The target was a DUF5606 domain-containing protein: MAAINLQKIVAVKGQPGLFHLINYNSKGYFLQPFEGGATRFFSNEKGKVLAVGNVDLKLKEGSINSLQIFLQMKDTEVPSQNTSNDDISFFFEQLIPNLDDSVAPSHLEKVWKWYHLIADQYQMHDLVNDEDDGLNII

The starting design was a 92-residue helical minibinder: SEEMEELEKERKFMKEFIYDMLEKYKDNPEMYERLLKFFIKILENYYERLAKRKEKEESEEDKEVLQKLMEQAKALIKELKKKLEEHRKKNQ

Co-folded model of the target and the binder:
Amino acid sequence: MAAINLQKIVAVKGQPGLFHLINYNSKGYFLQPFEGGATRFFSNEKGKVLAVGNVDLKLKEGSINSLQIFLQMKDTEVPSQNTSNDDISFFFEQLIPNLDDSVAPSHLEKVWKWYHLIADQYQMHDLVNDEDDGLNII
Amino acid sequence: SEEMEELEKERKFMKEFIYDMLEKYKDNPEMYERLLKFFIKILENYYERLAKRKEKEESEEDKEVLQKLMEQAKALIKELKKKLEEHRKKNQ
Repeated sequence: MAAINLQKIVAVKGQPGLFHLINYNSKGYFLQPFEGGATRFFSNEKGKVLAVGNVDLKLKEGSINSLQIFLQMKDTEVPSQNTSNDDISFFFEQLIPNLDDSVAPSHLEKVWKWYHLIADQYQMHDLVNDEDDGLNII
Repeated sequence: SEEMEELEKERKFMKEFIYDMLEKYKDNPEMYERLLKFFIKILENYYERLAKRKEKEESEEDKEVLQKLMEQAKALIKELKKKLEEHRKKNQ
């Protein structure tokens, strides 16, 4: 199985779930939903498309990238998808003790949701975060 | 409406994207054919999404924009299918 690059997994503002990045250029993005279905075009608009691999959580000193967070999560009992925000916040406080106090619960919930969406499709040890990976056409 | 303006902008950029990619790979026959097949399928699905969105729309002005976008998609599909057929004959 080829490595799965977090730079090729994206979220879209105003759209539920995650997408595979199929192709992109200065005009926009062709994205395919994780749940399957047709690849869709989204125009290049500032802040609309966010690569999961570009997401960090702030630490008291420095930051921790989404890939490292997911790798740490896989070795624990991650709360199920029907868990309260308080339980999610408590989970991350135990997982990452040096997490900065400024990190909003909504950011933690987002990372937790992404973990489950990705884990439903891939093994965490197959993930990479490679900014230099070029565009591929299936 | 604001939604319709966004859809028209997206259609413009999508068309430009498609032709940029076809031009980039014009000298690679295998990739050029794969791109044509890929974009035709994308546009057929896009046409269907526009049709479904039009059925839900109550504004006659917005329905007209959606109909125009559908006709443009159909025309582009026809153009790409023609390019695909010509490409296959050329590379027999």

The site lay across target strands bearing the hydrophobic Ile22, Phe30 and Phe41, along with Asn23, Asn25, Arg40 and Ser43. Target loops added Lys27, Ala38, Thr39, Glu45 and Ile137. The binder met this surface with helices 1 and 2.

All structures and binding effects described here came from computation rather than measurement. Each mutant carried changes to the best binder so far, called the parent.

## Mutant 1

Met14→Leu and Asp20→Tyr in helix 1 were combined with Leu35→Val in helix 2. Met14 had rested on target Phe30 and Phe41, Asp20 had formed a salt bridge with target Lys27, and Leu35 had touched target Ile137.

The result was a large predicted loss, and no reliable binding pose emerged. Removing a charge pair while reshaping hydrophobic contacts may have loosened both helices' hold.

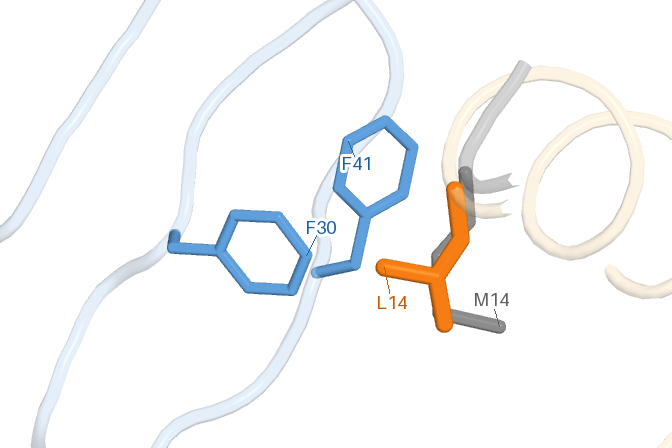
Met14→Leu overlaid on the parent's pose, with the old side chain gray, the new one orange, and target Phe30 and Phe41 blue. Here and below, any dashes link polar atoms that lie close in one sampled model; the description keeps to bonds found in a majority of the models.

## Mutant 2

Helix 1 received Glu6→Pro and Asp20→Glu. Glu6 had sat near the similarly charged target Glu45, while Asp20 had paired with target Lys27.

This mutant was predicted to bind far more weakly and could not be placed with confidence. Proline lacks the backbone amide hydrogen that helices use, so local distortion may have outweighed any relief of repulsion.

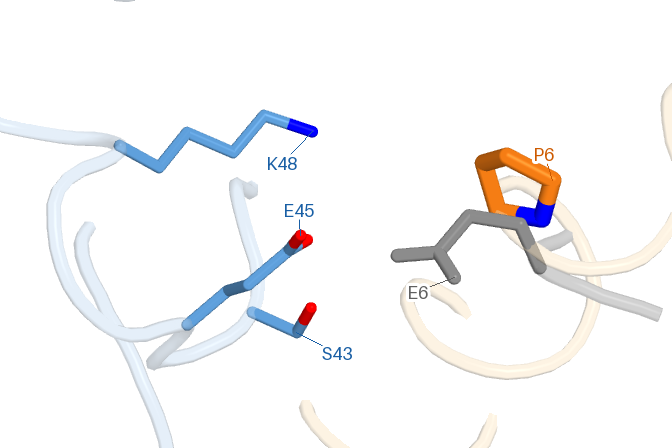
Glu6→Pro overlaid on the parent's pose, with target Ser43, Glu45 and Lys48.

## Mutant 3

Arg34→Leu and Phe39→Leu both fell in helix 2. Arg34 had only grazed target Ile137 and Ile138, whereas Phe39 had leaned on target Phe30.

Predicted binding fell sharply, leaving no dependable model of the complex. Losing the contact between aromatic rings was a plausible cause, though its effect could not be separated from losing the arginine.

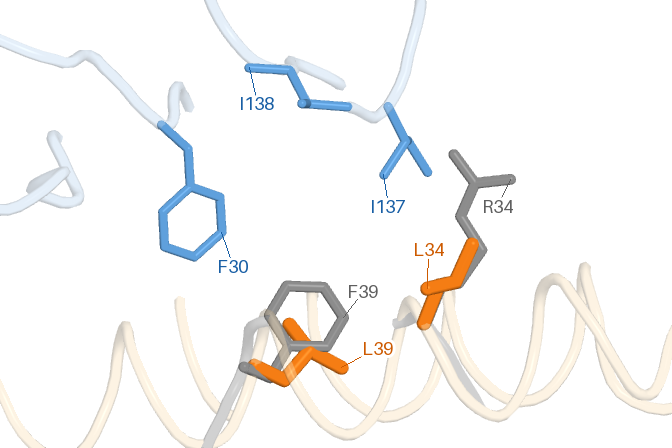
Arg34→Leu and Phe39→Leu overlaid on the parent's pose, with target Phe30, Ile137 and Ile138.

## Mutant 4

Ile42→Val and Asn45→Ser shortened two side chains on helix 2. Ile42 had contacted target Phe30 and Thr39, and Asn45 had lain against target Ala38.

The pair gave a large predicted gain and became the parent. Val42 kept the same partners, Ser45 only brushed target Ala38, and binder Phe38 now reached target Phe30. Smaller side chains may have let the helix settle closer to the strands, but neither mutation could be credited alone.

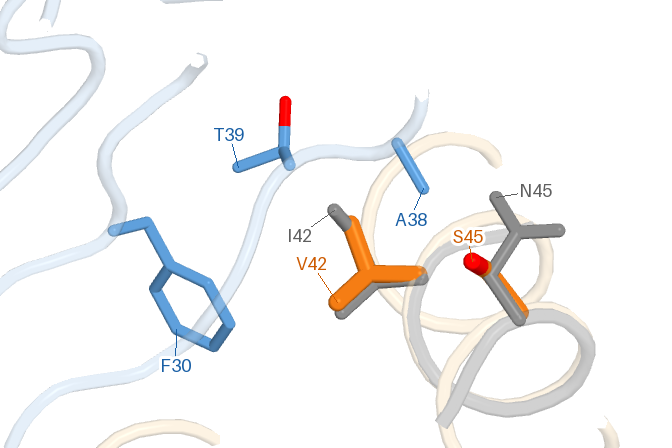
Ile42→Val and Asn45→Ser with target Phe30, Ala38 and Thr39.

## Mutant 5

Phe17→Met and Met21→His lay a turn apart on helix 1. Phe17 had spread across target Asn23, Tyr24, Asn25, Lys27, Gly28, Phe30 and Phe41. In this parent, Met21 had just skimmed target Asn23 and Asn25.

The mutant was predicted to bind more weakly. Met17 gave up target Asn23, to which His21 now made a hydrogen bond. Binder Phe13 lost target Ser43, and binder Glu16 lost its salt bridge to target Lys27. The new bond apparently did not repay these losses.

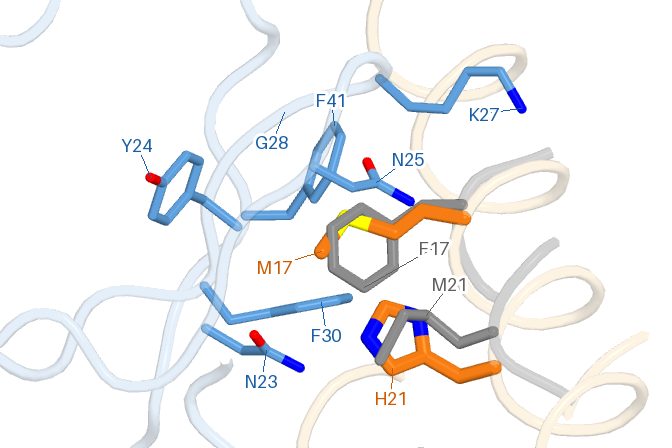
Phe17→Met and Met21→His with target residues including Asn23, Lys27, Phe30 and Phe41.

## Mutant 6

Phe17→Val and Met21→Gln came with Glu33→Asp in helix 2. Phe17 had covered the patch around target Phe30 and Phe41, Met21 had grazed the target asparagines, and Glu33 had no lasting partner.

A predicted loss followed. Gln21 hydrogen-bonded to target Asn23 and the Tyr24 backbone, Val17 retained most of the old contacts, and binder Ile18 reached target Phe30. However, binder Glu16 and Asp20 both lost their salt bridges to target Lys27, which may have cost more than the hydrogen bonds supplied.

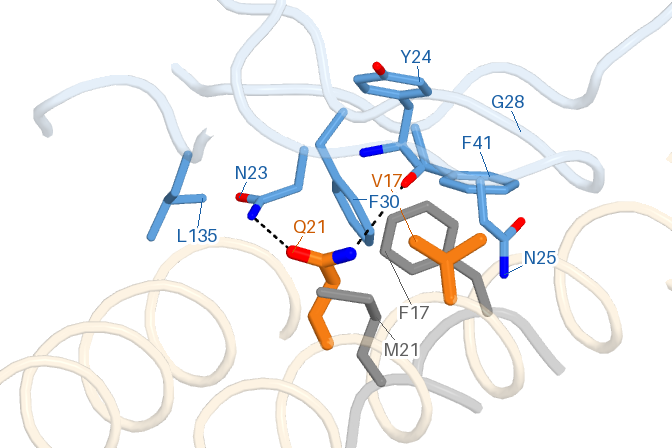
Phe17→Val and Met21→Gln with target residues including Asn23, Tyr24, Phe30 and Phe41.

## Mutant 7

Met21→Gln, Ser45→Ala and Lys90→Ala altered one residue in each helix. Met21 had lightly touched target Asn23 and Asn25, Ser45 had brushed target Ala38, and Lys90 had made no steady contact.

Binding was predicted to be weaker. Gln21 again hydrogen-bonded to target Asn23, and Ala45 remained marginal. The contacts did not explain the loss.

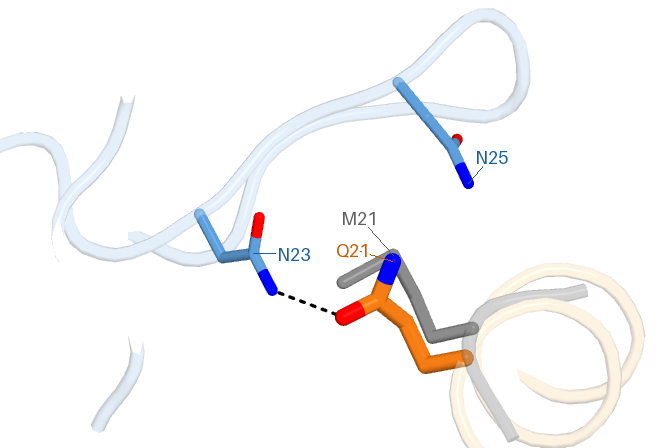
Met21→Gln with target Asn23 and Asn25.

## Mutant 8

Helix 1 took Lys9→Glu, Glu10→Ile and Phe17→Tyr. Lys9 had formed a salt bridge with target Glu45, Glu10 had touched target Phe41, and Phe17 had covered the patch around target Gly28 and Phe30.

The predicted loss was large, with no trustworthy pose. Charge reversal near target Glu45 could have introduced repulsion, although the branched isoleucine or the added tyrosine hydroxyl might also have fitted poorly.

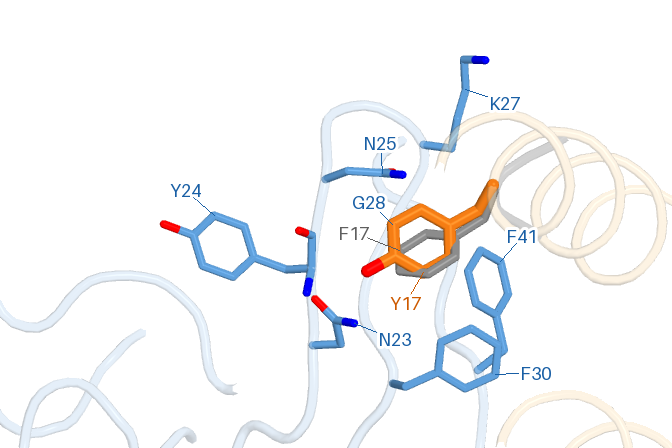
Phe17→Tyr overlaid on the parent's pose, with target residues including Asn23, Gly28, Phe30 and Phe41.

## Mutant 9

Glu10→Leu in helix 1 accompanied Ser45→Thr and Arg49→Gln in helix 2. Glu10 had contacted target Phe41, Ser45 had skimmed target Ala38, and Arg49 had lain against target Arg40 despite their shared charge.

The mutant was predicted to bind much more weakly, and its placement was uncertain. Arginines can stack through their flat ends, so that contact may have been useful, but the other mutations were equally open to suspicion.

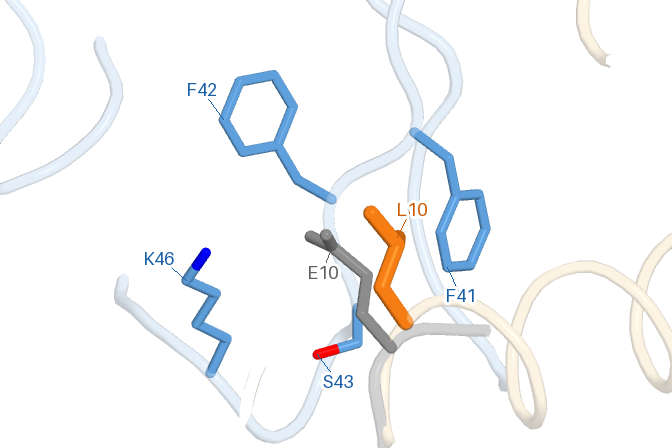
Glu10→Leu overlaid on the parent's pose, with target Phe41, Phe42, Ser43 and Lys46.

## Mutant 10

Glu16→Leu in helix 1 was joined by Met31→Asn and Val42→Leu in helix 2. Glu16 had paired with target Lys27, Met31 had touched target Ile137, and Val42 had sat on target Phe30 and Thr39.

Together they brought a large predicted loss and no convincing complex. Each had a possible cost: a missing salt bridge, a polar amide beside a hydrophobic partner, and extra bulk at position 42.

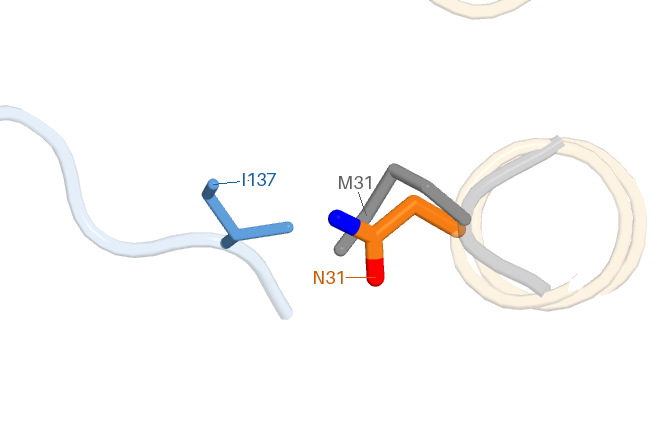
Met31→Asn overlaid on the parent's pose, with target Ile137.

## Mutant 11

Phe13→Ile and Phe17→Val replaced two rings on helix 1, alongside Glu85→Ala in helix 3. Phe13 had touched target Phe41 and Ser43, Phe17 had spanned the patch between target Asn23 and Phe41, and Glu85 had no steady partner.

This mutant was predicted to bind more tightly and became the parent. Ile13 kept the old contacts and added target Lys27, while Val17 held target Asn25, Lys27, Phe30 and Phe41. Binder Glu10 gained hydrogen bonds to the side chain and backbone of target Ser43. Binder Glu16 no longer lay against target Lys27 but kept the salt bridge.

Val17 had also appeared in the predicted loss of mutant 6, so its company seemed to matter. Trimming both rings may have reseated the helix.

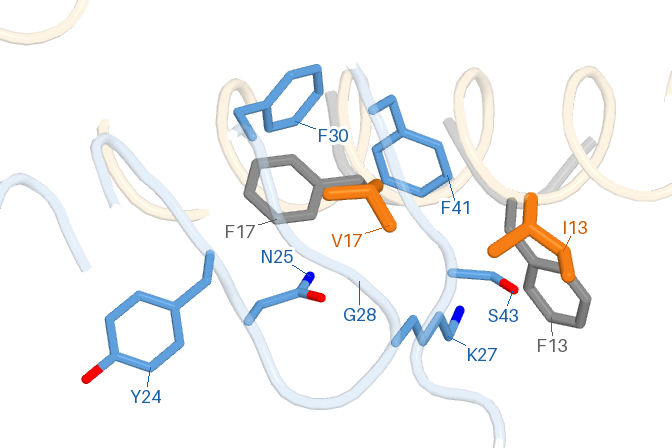
Phe13→Ile and Phe17→Val with target residues including Lys27, Phe30, Phe41 and Ser43.

## Mutant 12

The mutations were Lys9→Arg in helix 1, Glu58→Lys in a loop and Gln72→Leu in helix 3. None of the old residues had consistently touched the target in this parent.

Predicted binding was essentially unchanged, and the parent was kept. The new side chains also lacked stable target contacts, which probably explained their small effect.

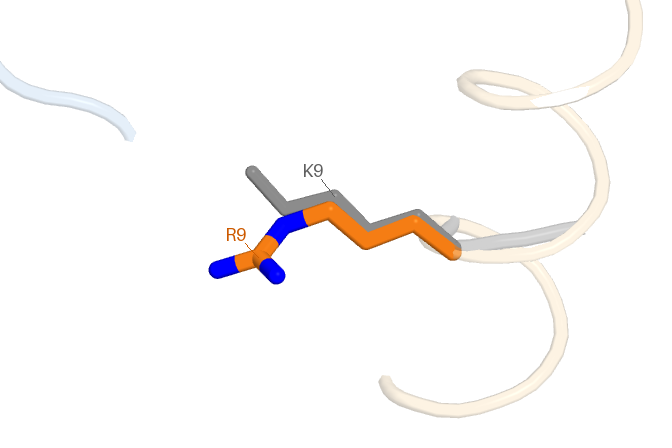
Lys9→Arg, with no target residue near enough to be drawn.

## Mutant 13

Ile13→Val and Met14→Phe in helix 1 were combined with Val42→Ile in helix 2. Ile13 had contacted target Lys27, Phe41 and Ser43. Met14 and Val42 had shared target Phe30, also touching target Phe41 and Thr39, respectively.

The outcome was a predicted loss. The mutated positions kept their partners, but binder Val17, Met21 and Phe38 lost target Asn25, Asn23 and Ile22, respectively, while binder Glu10 gained target Phe42. Added bulk over target Phe30 may have tilted the binder away from the neighboring strand.

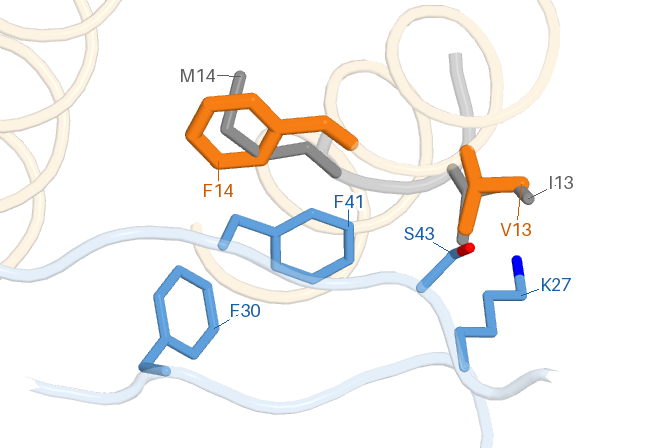
Ile13→Val and Met14→Phe with target Lys27, Phe30, Phe41 and Ser43.

## Mutant 14

This mutant carried Met14→Tyr, Met21→Leu and Val42→Ile. Met14 and Val42 had met target Phe30 from their separate helices, and Met21 had rested on target Asn23.

It was predicted to bind far more weakly, with no well-defined pose. Crowding around target Phe30 was again plausible, perhaps worsened by burying a hydroxyl or by branching at position 21.

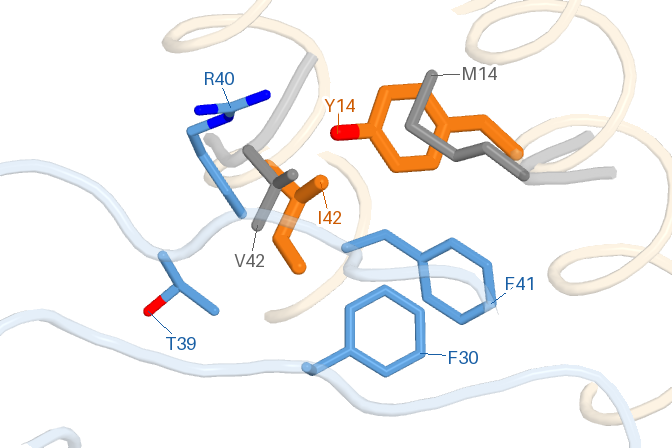
Met14→Tyr and Val42→Ile with target Phe30, Thr39, Arg40 and Phe41.

## Mutant 15

Val17→Ala, Asp20→Glu and Tyr25→Val ran along helix 1. Val17 had touched target Asn25, Lys27, Phe30 and Phe41, Asp20 had paired with target Lys27, and Tyr25 had leaned on target Ile137.

The prediction hardly moved, so the parent stayed. Ala17 retained target Lys27 and Phe41, Glu20 preserved the salt bridge, and Val25 shifted to target Ile138. Binder Met14 lost target Phe30, but binder Met21 reached that ring and target Asn25, possibly compensating for the smaller alanine.

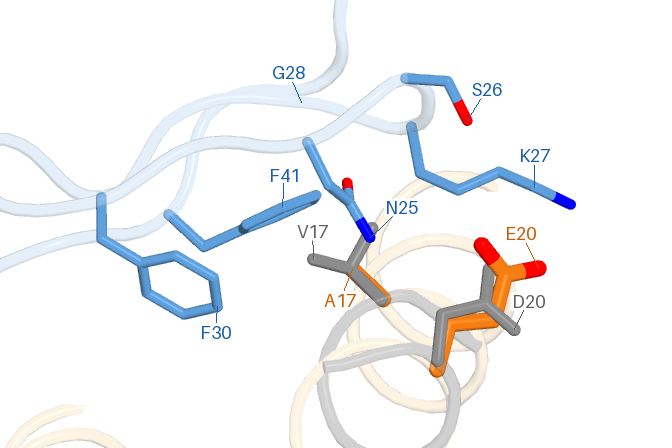
Val17→Ala and Asp20→Glu with target residues including Asn25, Lys27, Phe30 and Phe41.

## Mutant 16

Glu10→Phe in helix 1 was paired with Arg49→Val in helix 2. Although close to target Glu45, Glu10 had hydrogen-bonded to target Ser43 and formed a salt bridge with target Lys48. Arg49 had lain along target Arg40.

A large predicted loss resulted, and the binder could not be reliably positioned. Phenylalanine could replace none of the carboxylate's polar interactions, a likely cost, though Val49 may have contributed.

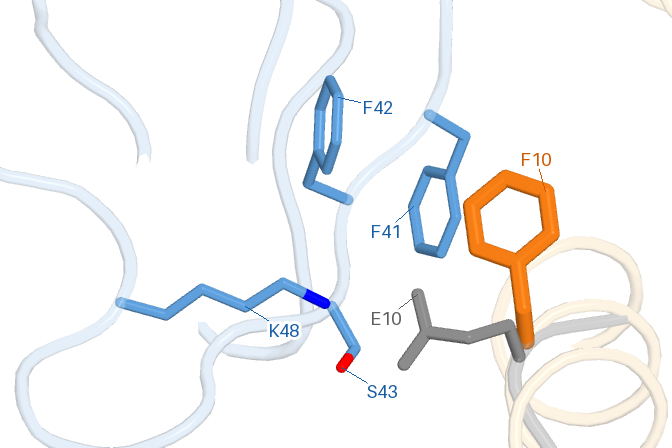
Glu10→Phe overlaid on the parent's pose, with target Phe41, Phe42, Ser43 and Lys48.

## Mutant 17

Met14→Leu and Asp20→Tyr in helix 1 came with Arg49→Asp in helix 2. Met14 had contacted target Phe30 and Phe41, Asp20 had bridged to target Lys27, and Arg49 had touched target Arg40.

Much weaker binding was predicted, without a credible pose. Offering target Arg40 an opposite charge did not rescue the two mutations shared with mutant 1, suggesting that at least one of them was harmful.

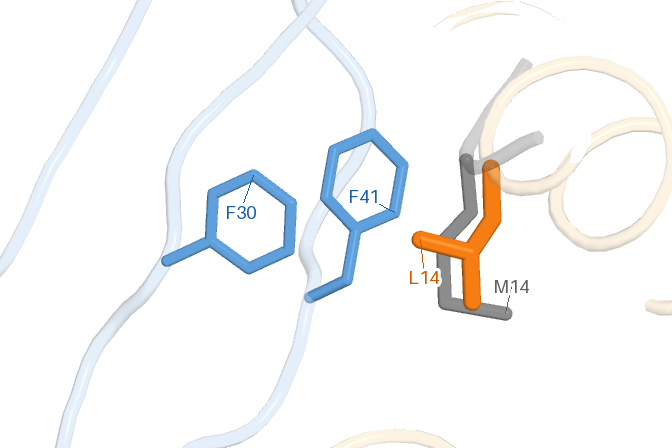
Met14→Leu with target Phe30 and Phe41.

## Final design

Mutant 11 was the best overall, predicted to bind far more tightly than the start, with a confidently modelled interface. It carried Phe13→Ile, Phe17→Val, Ile42→Val, Asn45→Ser and Glu85→Ala.

Its sequence was: SEEMEELEKERKIMKEVIYDMLEKYKDNPEMYERLLKFFIKVLESYYERLAKRKEKEESEEDKEVLQKLMEQAKALIKELKKKLAEHRKKNQ

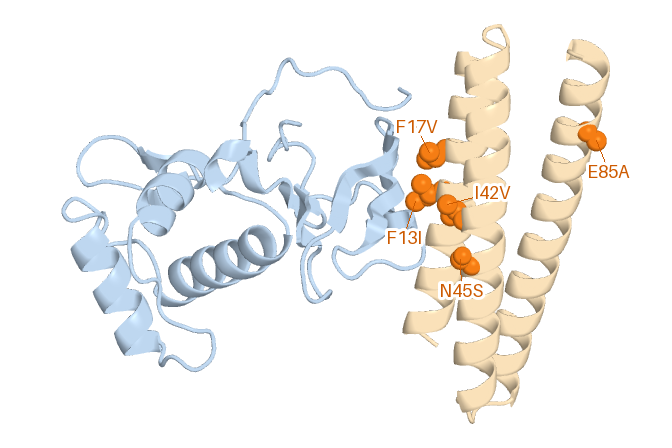
The final complex, with the target pale blue, the binder pale orange, and side chains that differ from the start as orange spheres.

The predictions favored a compact hydrophobic face over target Phe30 and Phe41: modest branched side chains at binder positions 13, 17 and 42, flexible Met14, and aromatic Phe38 and Phe39, with a small serine nearby at 45. At the edges, binder Met21 covered target Asn23, and binder Tyr25, Met31 and Leu35 gathered on target Ile137. They also favored acidic binder residues at 16 and 20 for target Lys27, and at 10 for target Ser43 and Lys48. Alanine at 17 with glutamate at 20 was tolerated.

The predictions disfavored mutants with leucine or an aromatic ring at binder position 14, more bulk than valine at 42, hydrophobic replacements for the interface acids, polar residues at 21, proline in helix 1, or any tested replacement for Arg49. Because mutations always came in groups, these preferences were inferences. Overall, the models favored close hydrophobic packing with intact surrounding salt bridges over added bulk or new hydrogen bonds to target Asn23.